# Fitting a nanobody to a carrier domain

A largely helical site that mixes greasy side chains with polar and acidic ones poses a chemical problem: a binder must cover the hydrophobic surface without leaving buried polar groups unpartnered. Here the target was a carrier domain-containing protein from an Anaerolineae bacterium, and the binder was a nanobody. All structures and binding outcomes below came from computation, not measurement.

Target sequence: MTEEAIYGRLRTFICQELLHRPNYPLEPETSLIAGGLIDSFSLVQIGFFVEDEFQVRIPDKDFNVENLDTLQAISHYVVKALHR

Starting nanobody: EVQLVESGGGLVRAGGSLRLSCAASLRGIPEWARIVGWFRQDPGKEREFVAAILWSLDTTSYPDSVKGRFTISKDNARNAVYLQMNNLKPEDTAVYYCAVLSVEYSGRFRADYWGQGTQVTVSS

Predicted structure:
Amino acid sequence: MTEEAIYGRLRTFICQELLHRPNYPLEPETSLIAGGLIDSFSLVQIGFFVEDEFQVRIPDKDFNVENLDTLQAISHYVVKALHR
Amino acid sequence: EVQLVESGGGLVRAGGSLRLSCAASLRGIPEWARIVGWFRQDPGKEREFVAAILWSLDTTSYPDSVKGRFTISKDNARNAVYLQMNNLKPEDTAVYYCAVLSVEYSGRFRADYWGQGTQVTVSS
């Protein structure tokens, strides 16, 4: 699965299911938590989505804002998890 | 196998304080996904959300009815969650339940597992 395909699925999930605005102009570097767009509890939902959608496991050490605060960061993480 | 055991309920006068404890065994739930909280219930009513804590990041959530009066906290070493209840009112009288929570996409909390409950009674 390409990084572009991963990014597209993540963007759709976040905009539709968490923001309830499917056409929200979410950019790759937009901060999700620090920018106040979603709260920290929503990172749990993103974590479960990532594991279920892409069939990867997130170790406790990787579950942090630095890895998970932007679409770009999450997409890079998933690509690395799939190819290792 | 999730197990939740509440303690610390009792009778207190209005304006007083109580601290509830929940001994929580959360095996089978990844640490980053552990959300523990408290609900309460009056007879004949639905259970009402009171407080939640996200274990990994210590993020907390409260409804307006208790905000500023109640504080949820955890102790990693004891696998315990606490609810400090200050300035109690007769309206806070209820059975209080510890619960393991999920977050719905709406942002509301849903309890997946419940403890047995502990009675809190606030007298005038």
């Amino acid at each position: 699965m390409t990084e572009e395909a991963i990014y597209g699925r993540l963007r759709t999930f976040i905009c539709q299911e968490l923001l309830h605005r499917p056409n929200y102009p979410l950019e790759p570097e937009t901060s999700l938590i620090a920018g106040g767009l979603i709260d920290s509890f929503s990172l749990v939902q993103i974590g479960f989505f990532v594991e279920d959608e892409f069939q990867v496991r997130i170790p406790d050490k990787d579950f942090n804002v630095e890895n998970l605060d932007t679409l770009q960061a999450i997409s890079h993480y998933v690509v690395k998890a799939l190819h290792r | 196998e999730v197990q939740l055991v509440e303690s610390g309920g009792g009778l207190v006068r209005a304006g007083g304080s109580l601290r509830l404890s929940c001994a929580a065994s959360l095996r089978g739930i990844p640490e980053w996904a552990r959300i523990v909280g408290w609900f309460r219930q009056d007879p004949g009513k639905e259970r009402e959300f009171v407080a939640a804590i996200l274990w990994s990041l210590d993020t907390t959530s409260y409804p307006d009815s208790v905000k500023g009066r109640f504080t949820i906290s955890k102790d990693n070493a004891r696998n315990a969650v606490y609810l400090q209840m200050n300035n109690l009112k007769p309206e806070d009288t209820a059975v209080y339940y510890c619960a393991v929570l999920s977050v719905e996409y709406s942002g509301r909390f849903r309890a997946d597992y419940w403890g047995q409950g502990t009675q809190v009674t606030v007298s005038s």

Numbering runs sequentially along each chain, without an antibody scheme. Every substitution was made in the nanobody, whose binding loops are CDR1, CDR2 and CDR3. The starting design served as the initial running best.

## Step 1: Trp32Leu

Trp32Leu versus the running best: far weaker predicted binding. In CDR1, the tryptophan had nestled against the target's Val44, Gly47, Phe48, Glu51, Ile58, Asp60 and Phe63, and hydrogen-bonded to the Ile58 backbone. With leucine, no reliable complex emerged. Although hydrophobic, leucine offers neither the broad ring nor its hydrogen-bond donor.

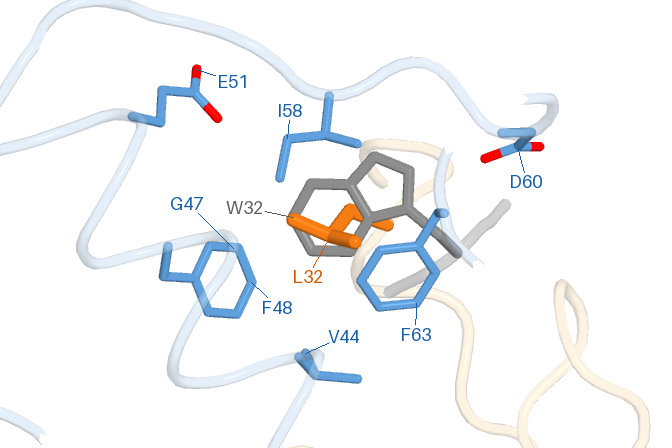
Trp32Leu (old side chain gray, new orange) among target residues (blue) including Val44, Phe48, Ile58 and Phe63. Each close-up shows one of several predicted models, with close polar atoms joined by dashes; only those that persist from model to model count as bonds in the text.

## Step 2: Glu104Tyr

With Glu104Tyr, predicted binding held about steady. This CDR3 glutamate had used its backbone to hydrogen-bond to target Gln45. Tyrosine made no lasting contact, and neighboring Tyr105 lost its packing against target Phe13, Glu17 and Gln45, so these contacts seemed dispensable. Glu104 stayed.

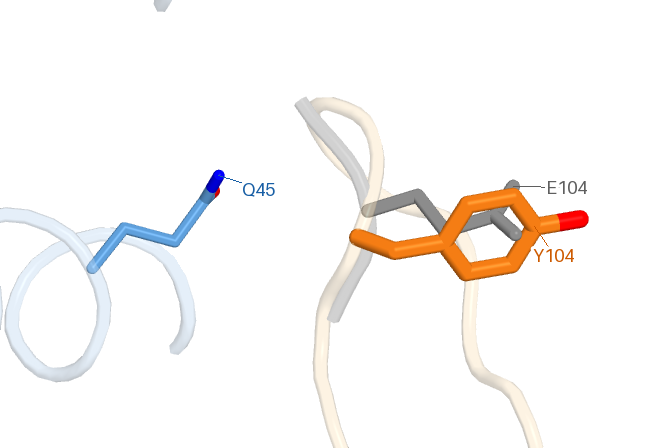
Glu104Tyr with target Gln45.

## Step 3: Trp32Asn

In this binder, Trp32Asn sharply reduced predicted binding and left the pose uncertain. Asparagine can donate a hydrogen bond but cannot cover the surface between target Val44, Phe48 and Phe63. Together with leucine, it suggested that the indole's size and shape mattered. Trp32 remained.

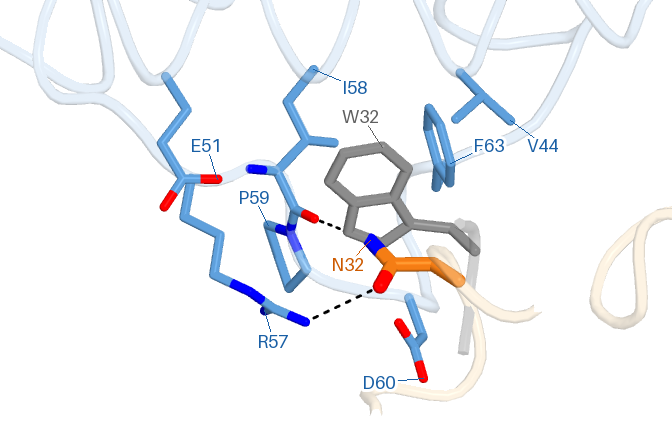
Trp32Asn with target residues including Val44, Glu51, Ile58 and Phe63.

## Step 4: Ala52Thr, Leu54Glu, Ser56Ile and Leu57Val

These CDR2 substitutions, compared with the running best, produced roughly equivalent predicted binding. The pose shifted. Glu54 kept only target Phe41 from leucine's contacts with Ser40, Phe41 and Val44, while Thr52, Ile56 and Val57 made no steady contact. The binder's Gly28 and Pro30 reached target Arg57, perhaps compensating. The set was not kept.

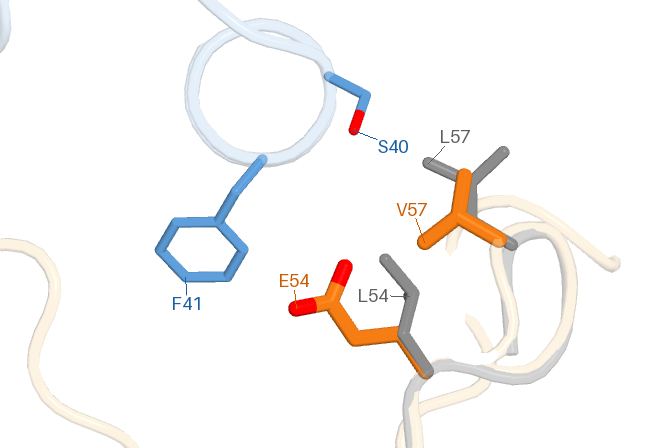
Leu54Glu and Leu57Val with target Ser40 and Phe41, the old binder overlaid on the new pose.

## Step 5: Ala52Met

For Ala52Met, the computed verdict was unfavorable. Methionine touched target Phe41 as alanine had, but CDR3 contacts rearranged: the binder's Val103 lost Phe41 and its backbone hydrogen bond to target Gln45, while Tyr105 gained bonds to target Gln45 and Asp52. The longer side chain may have crowded the space around Phe41. Ala52 stayed.

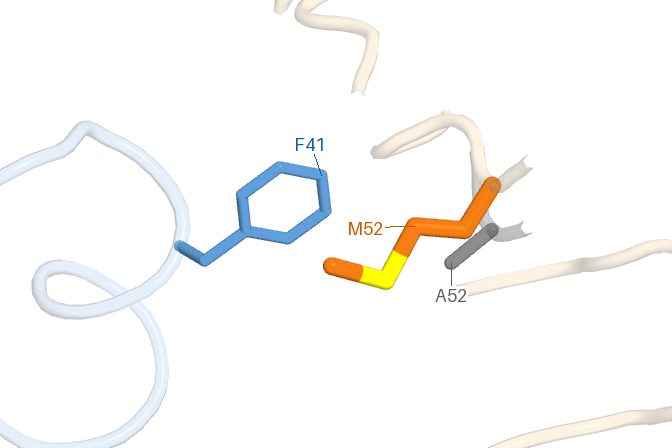
Ala52Met with target Phe41.

## Step 6: Ile35Arg, Leu54Val, Leu57Val and Ser106Arg

This set versus the running best: much weaker predicted binding, with no dependable pose. The binder's Ile35 and Leu54 had both rested on target Phe41, whereas Leu57 and Ser106 only grazed the target. Placing charged arginine at 35 in that greasy contact was a plausible cause, but it was not isolated. All were discarded.

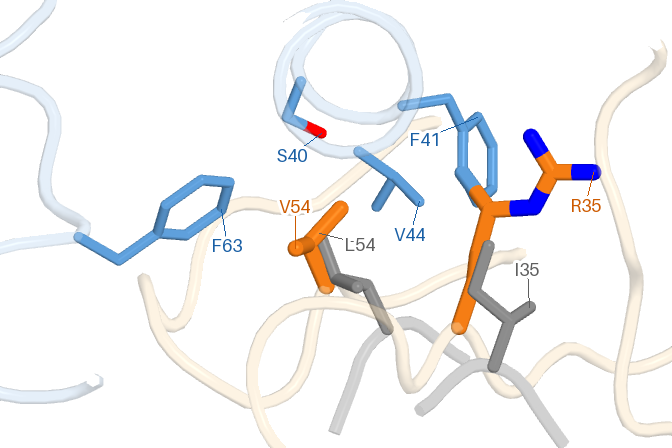
Leu54Val and Ile35Arg with target Ser40, Phe41, Val44 and Phe63.

## Step 7: Ala52Asn, Thr59Pro, Val103Glu and Glu104Thr

With these substitutions, predicted binding weakened greatly. Asn52 and Pro59 still touched target Phe41, but Glu103 left it for Phe48, and positions 103 and 104 lost their backbone hydrogen bonds to target Gln45. Polar groups against aromatic rings may have paid for shedding water, although no single substitution could be blamed. None was retained.

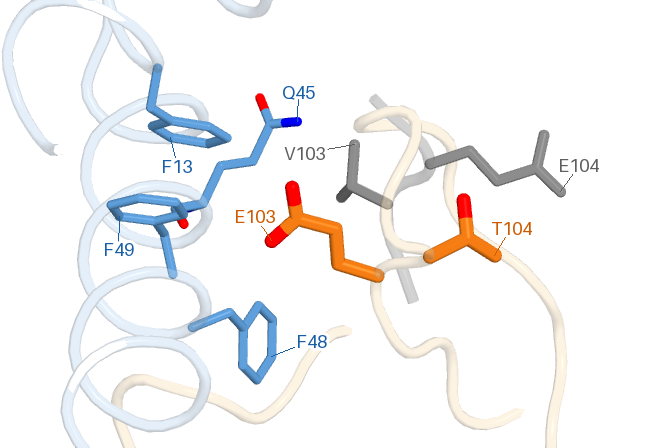
Val103Glu and Glu104Thr with target Phe13, Gln45, Phe48 and Phe49, the old binder overlaid on the new pose.

## Step 8: Ser56Ile

In this binder, Ser56Ile boosted predicted binding. The CDR2 serine had only brushed target Phe63; isoleucine packed against it, probably burying more of the ring. It had made no such contact in the shifted pose of step 4, so its surroundings seemed to matter. This design became the running best.

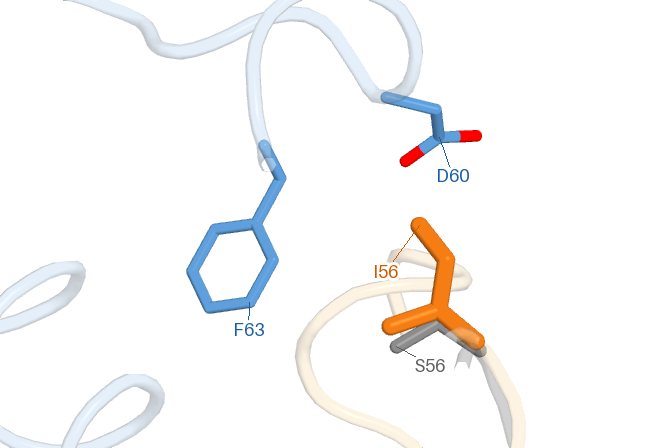
Ser56Ile with target Asp60 and Phe63.

## Step 9: Val103Pro

Val103Pro, compared with the running best, produced similar predicted binding. Proline exchanged target Phe41 for Val44 and still lay against Gln45, though without valine's backbone hydrogen bond. A compact nonpolar side chain apparently sufficed. Val103 stayed.

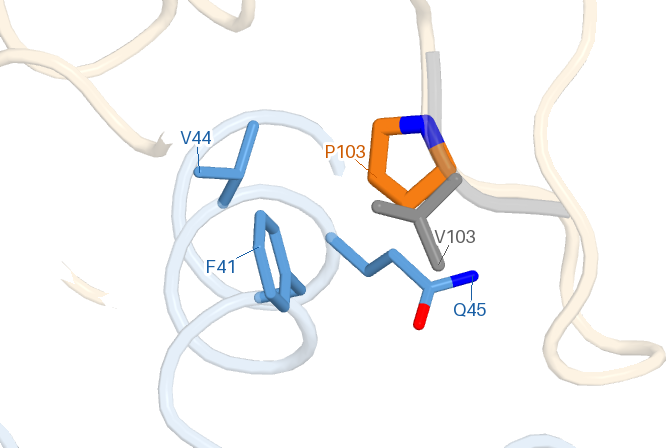
Val103Pro with target Phe41, Val44 and Gln45.

## Step 10: Thr59His, Val103Ala, Tyr105Met and Ser106Tyr

For this group, the computed verdict was neutral. His59 preserved threonine's hydrogen bond to target Ser40 but lost Phe41, while Ala103 touched only Phe41. Met105 leaned on target His20 in place of tyrosine's wider contacts, and Tyr106 found no stable partner. These positions appeared adaptable, but the group was not adopted.

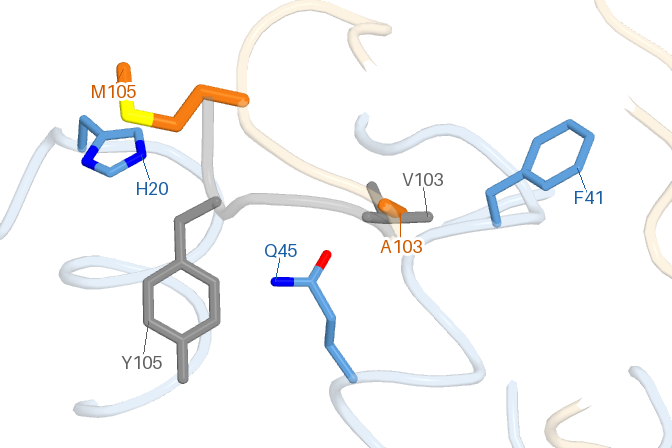
Tyr105Met and Val103Ala with target His20, Phe41 and Gln45, the old binder overlaid on the new pose.

## Step 11: Ser106Pro

Ser106Pro versus the running best: about equivalent predicted binding. Serine had skimmed target His20, and proline skimmed Leu18. The binder's Val103 and Glu104 lost their backbone hydrogen bonds to target Gln45, again suggesting that these were expendable. Ser106 remained.

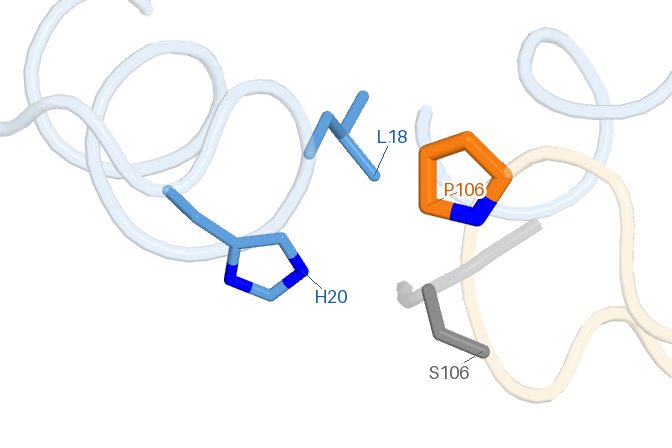
Ser106Pro with target Leu18 and His20, the old binder overlaid on the new pose.

## Step 12: Pro30Asn, Leu54Lys, Leu57Val and Ser61Tyr

With this combination, predicted binding fell steeply, and no convincing pose remained. The binder's Leu54 and Ser61 had contacted target Phe41; Pro30 and Leu57 were peripheral. Lysine's charge or tyrosine's bulk might have disrupted that packing, though step 4 had tolerated a charge at 54. The combination was dropped.

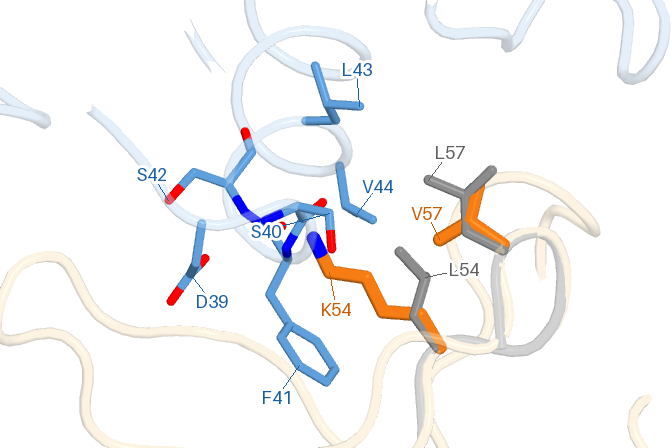
Leu54Lys and Leu57Val with target residues including Ser40, Phe41 and Val44, the variant overlaid on the earlier pose.

## Step 13: Trp55Leu

In this binder, Trp55Leu barely altered predicted binding. Neither side chain at this CDR2 position consistently touched the target, so there was little direct interaction to lose. The running best was unchanged.

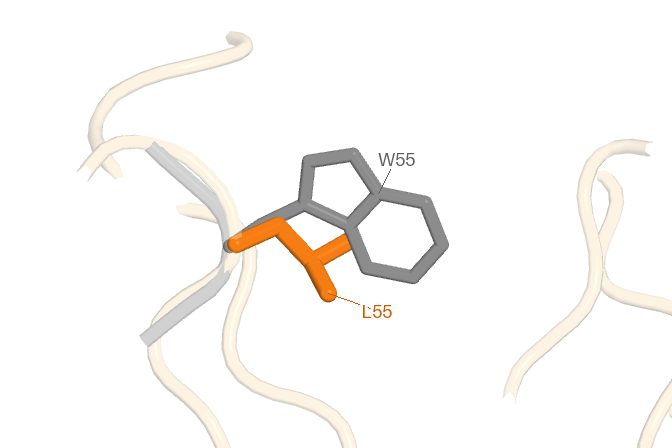
Trp55Leu, with no target residue near enough to draw.

## Step 14: Glu31Tyr, Thr59Val, Val103Pro and Ser106Pro

These substitutions, compared with the running best, produced tighter predicted binding. Tyr31 kept contact with target Asp60, giving up a backbone hydrogen bond but removing a clash of negative charges. Val59 retained packing on target Ser40 and Phe41 without threonine's hydrogen bond. Pro103 lay against target Phe41 and Gln45, and Pro106 grazed Asp39.

Each proline had been neutral alone, making charge relief or the greasier valine attractive explanations, but neither was isolated. The whole set entered the running best.

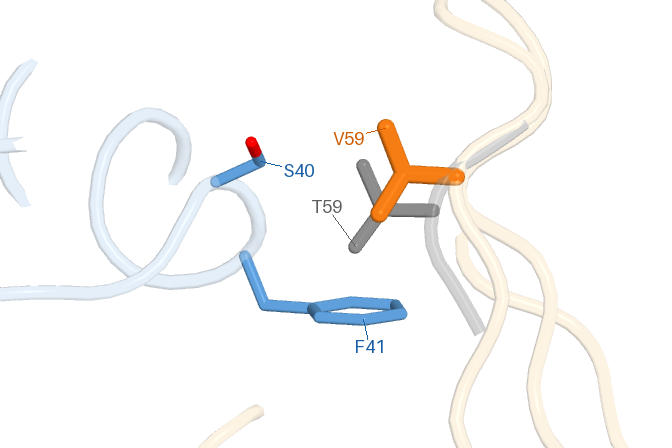
Thr59Val with target Ser40 and Phe41.

## Step 15: Trp55Leu

For Trp55Leu on this background, the computed verdict was favorable. Position 55 still had no steady target contact, but neighboring Leu54 regained target Val44, which it had lost in step 14. The effect was probably indirect, and the contacts did not fully explain the difference from step 13. Leu55 was carried forward.

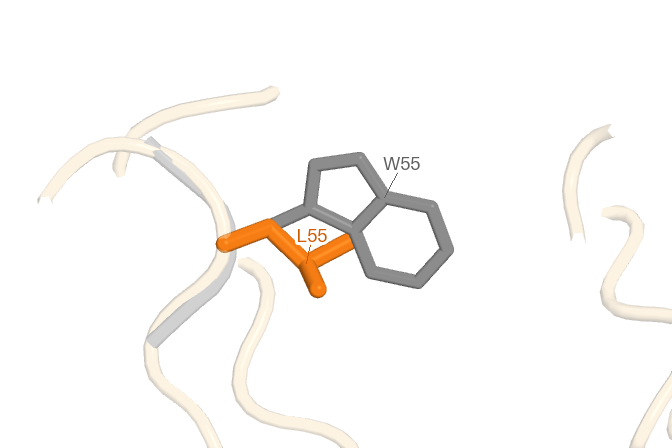
Trp55Leu, with no target residue within drawing range.

## Step 16: Ile56Arg

Ile56Arg versus the running best: essentially equivalent predicted binding. Isoleucine had packed against target Asp60 and Phe63. Arginine maintained the Phe63 contact, presumably through its long hydrocarbon stem, and hydrogen-bonded to the Asp60 backbone. Ile56 stayed.

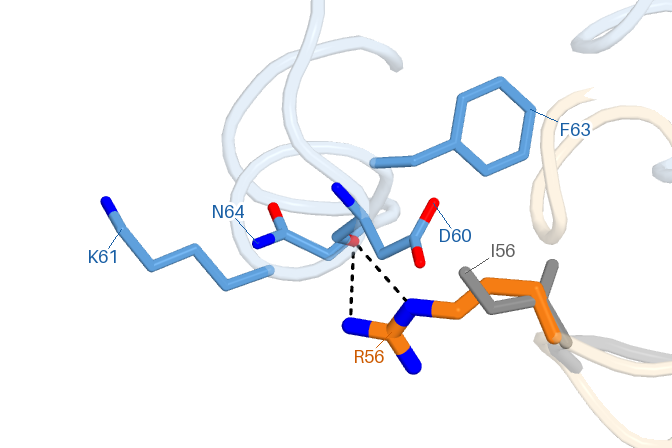
Ile56Arg with target Asp60, Lys61, Phe63 and Asn64.

## What this target wants from a binder

The overall best came from step 15 and carried Glu31Tyr, Trp55Leu, Ser56Ile, Thr59Val, Val103Pro and Ser106Pro. It had a confidently modelled interface and was predicted to bind far better than the start.

Final nanobody: EVQLVESGGGLVRAGGSLRLSCAASLRGIPYWARIVGWFRQDPGKEREFVAAILLILDVTSYPDSVKGRFTISKDNARNAVYLQMNNLKPEDTAVYYCAVLSPEYPGRFRADYWGQGTQVTVSS

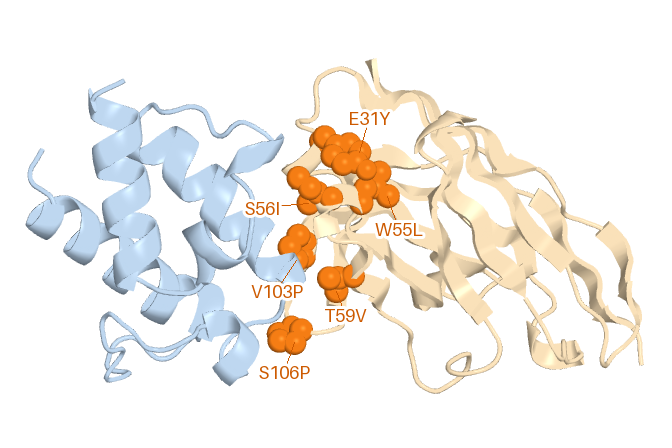
The final complex, with the target pale blue, the binder pale orange and side chains differing from the start as orange spheres.

The predictions favored tryptophan at binder position 32, spanning target Val44, Phe48 and Phe63 and bonding to the Ile58 backbone. They favored a mostly nonpolar collar around target Phe41, formed by the binder's Ile35, Ala52, Leu54, Val59, Ser61, Pro103 and Phe109. Position 56 benefited from a side chain able to pack against target Phe63, either isoleucine or arginine. Uncharged tyrosine at 31 beside target Asp60, and leucine at 55, were supported only in combination with other substitutions. Positions 104 to 106 were forgiving.

The predictions argued against shrinking the binder's Trp32 or enlarging its Ala52 to methionine and, less certainly, against adding charge or bulk around target Phe41.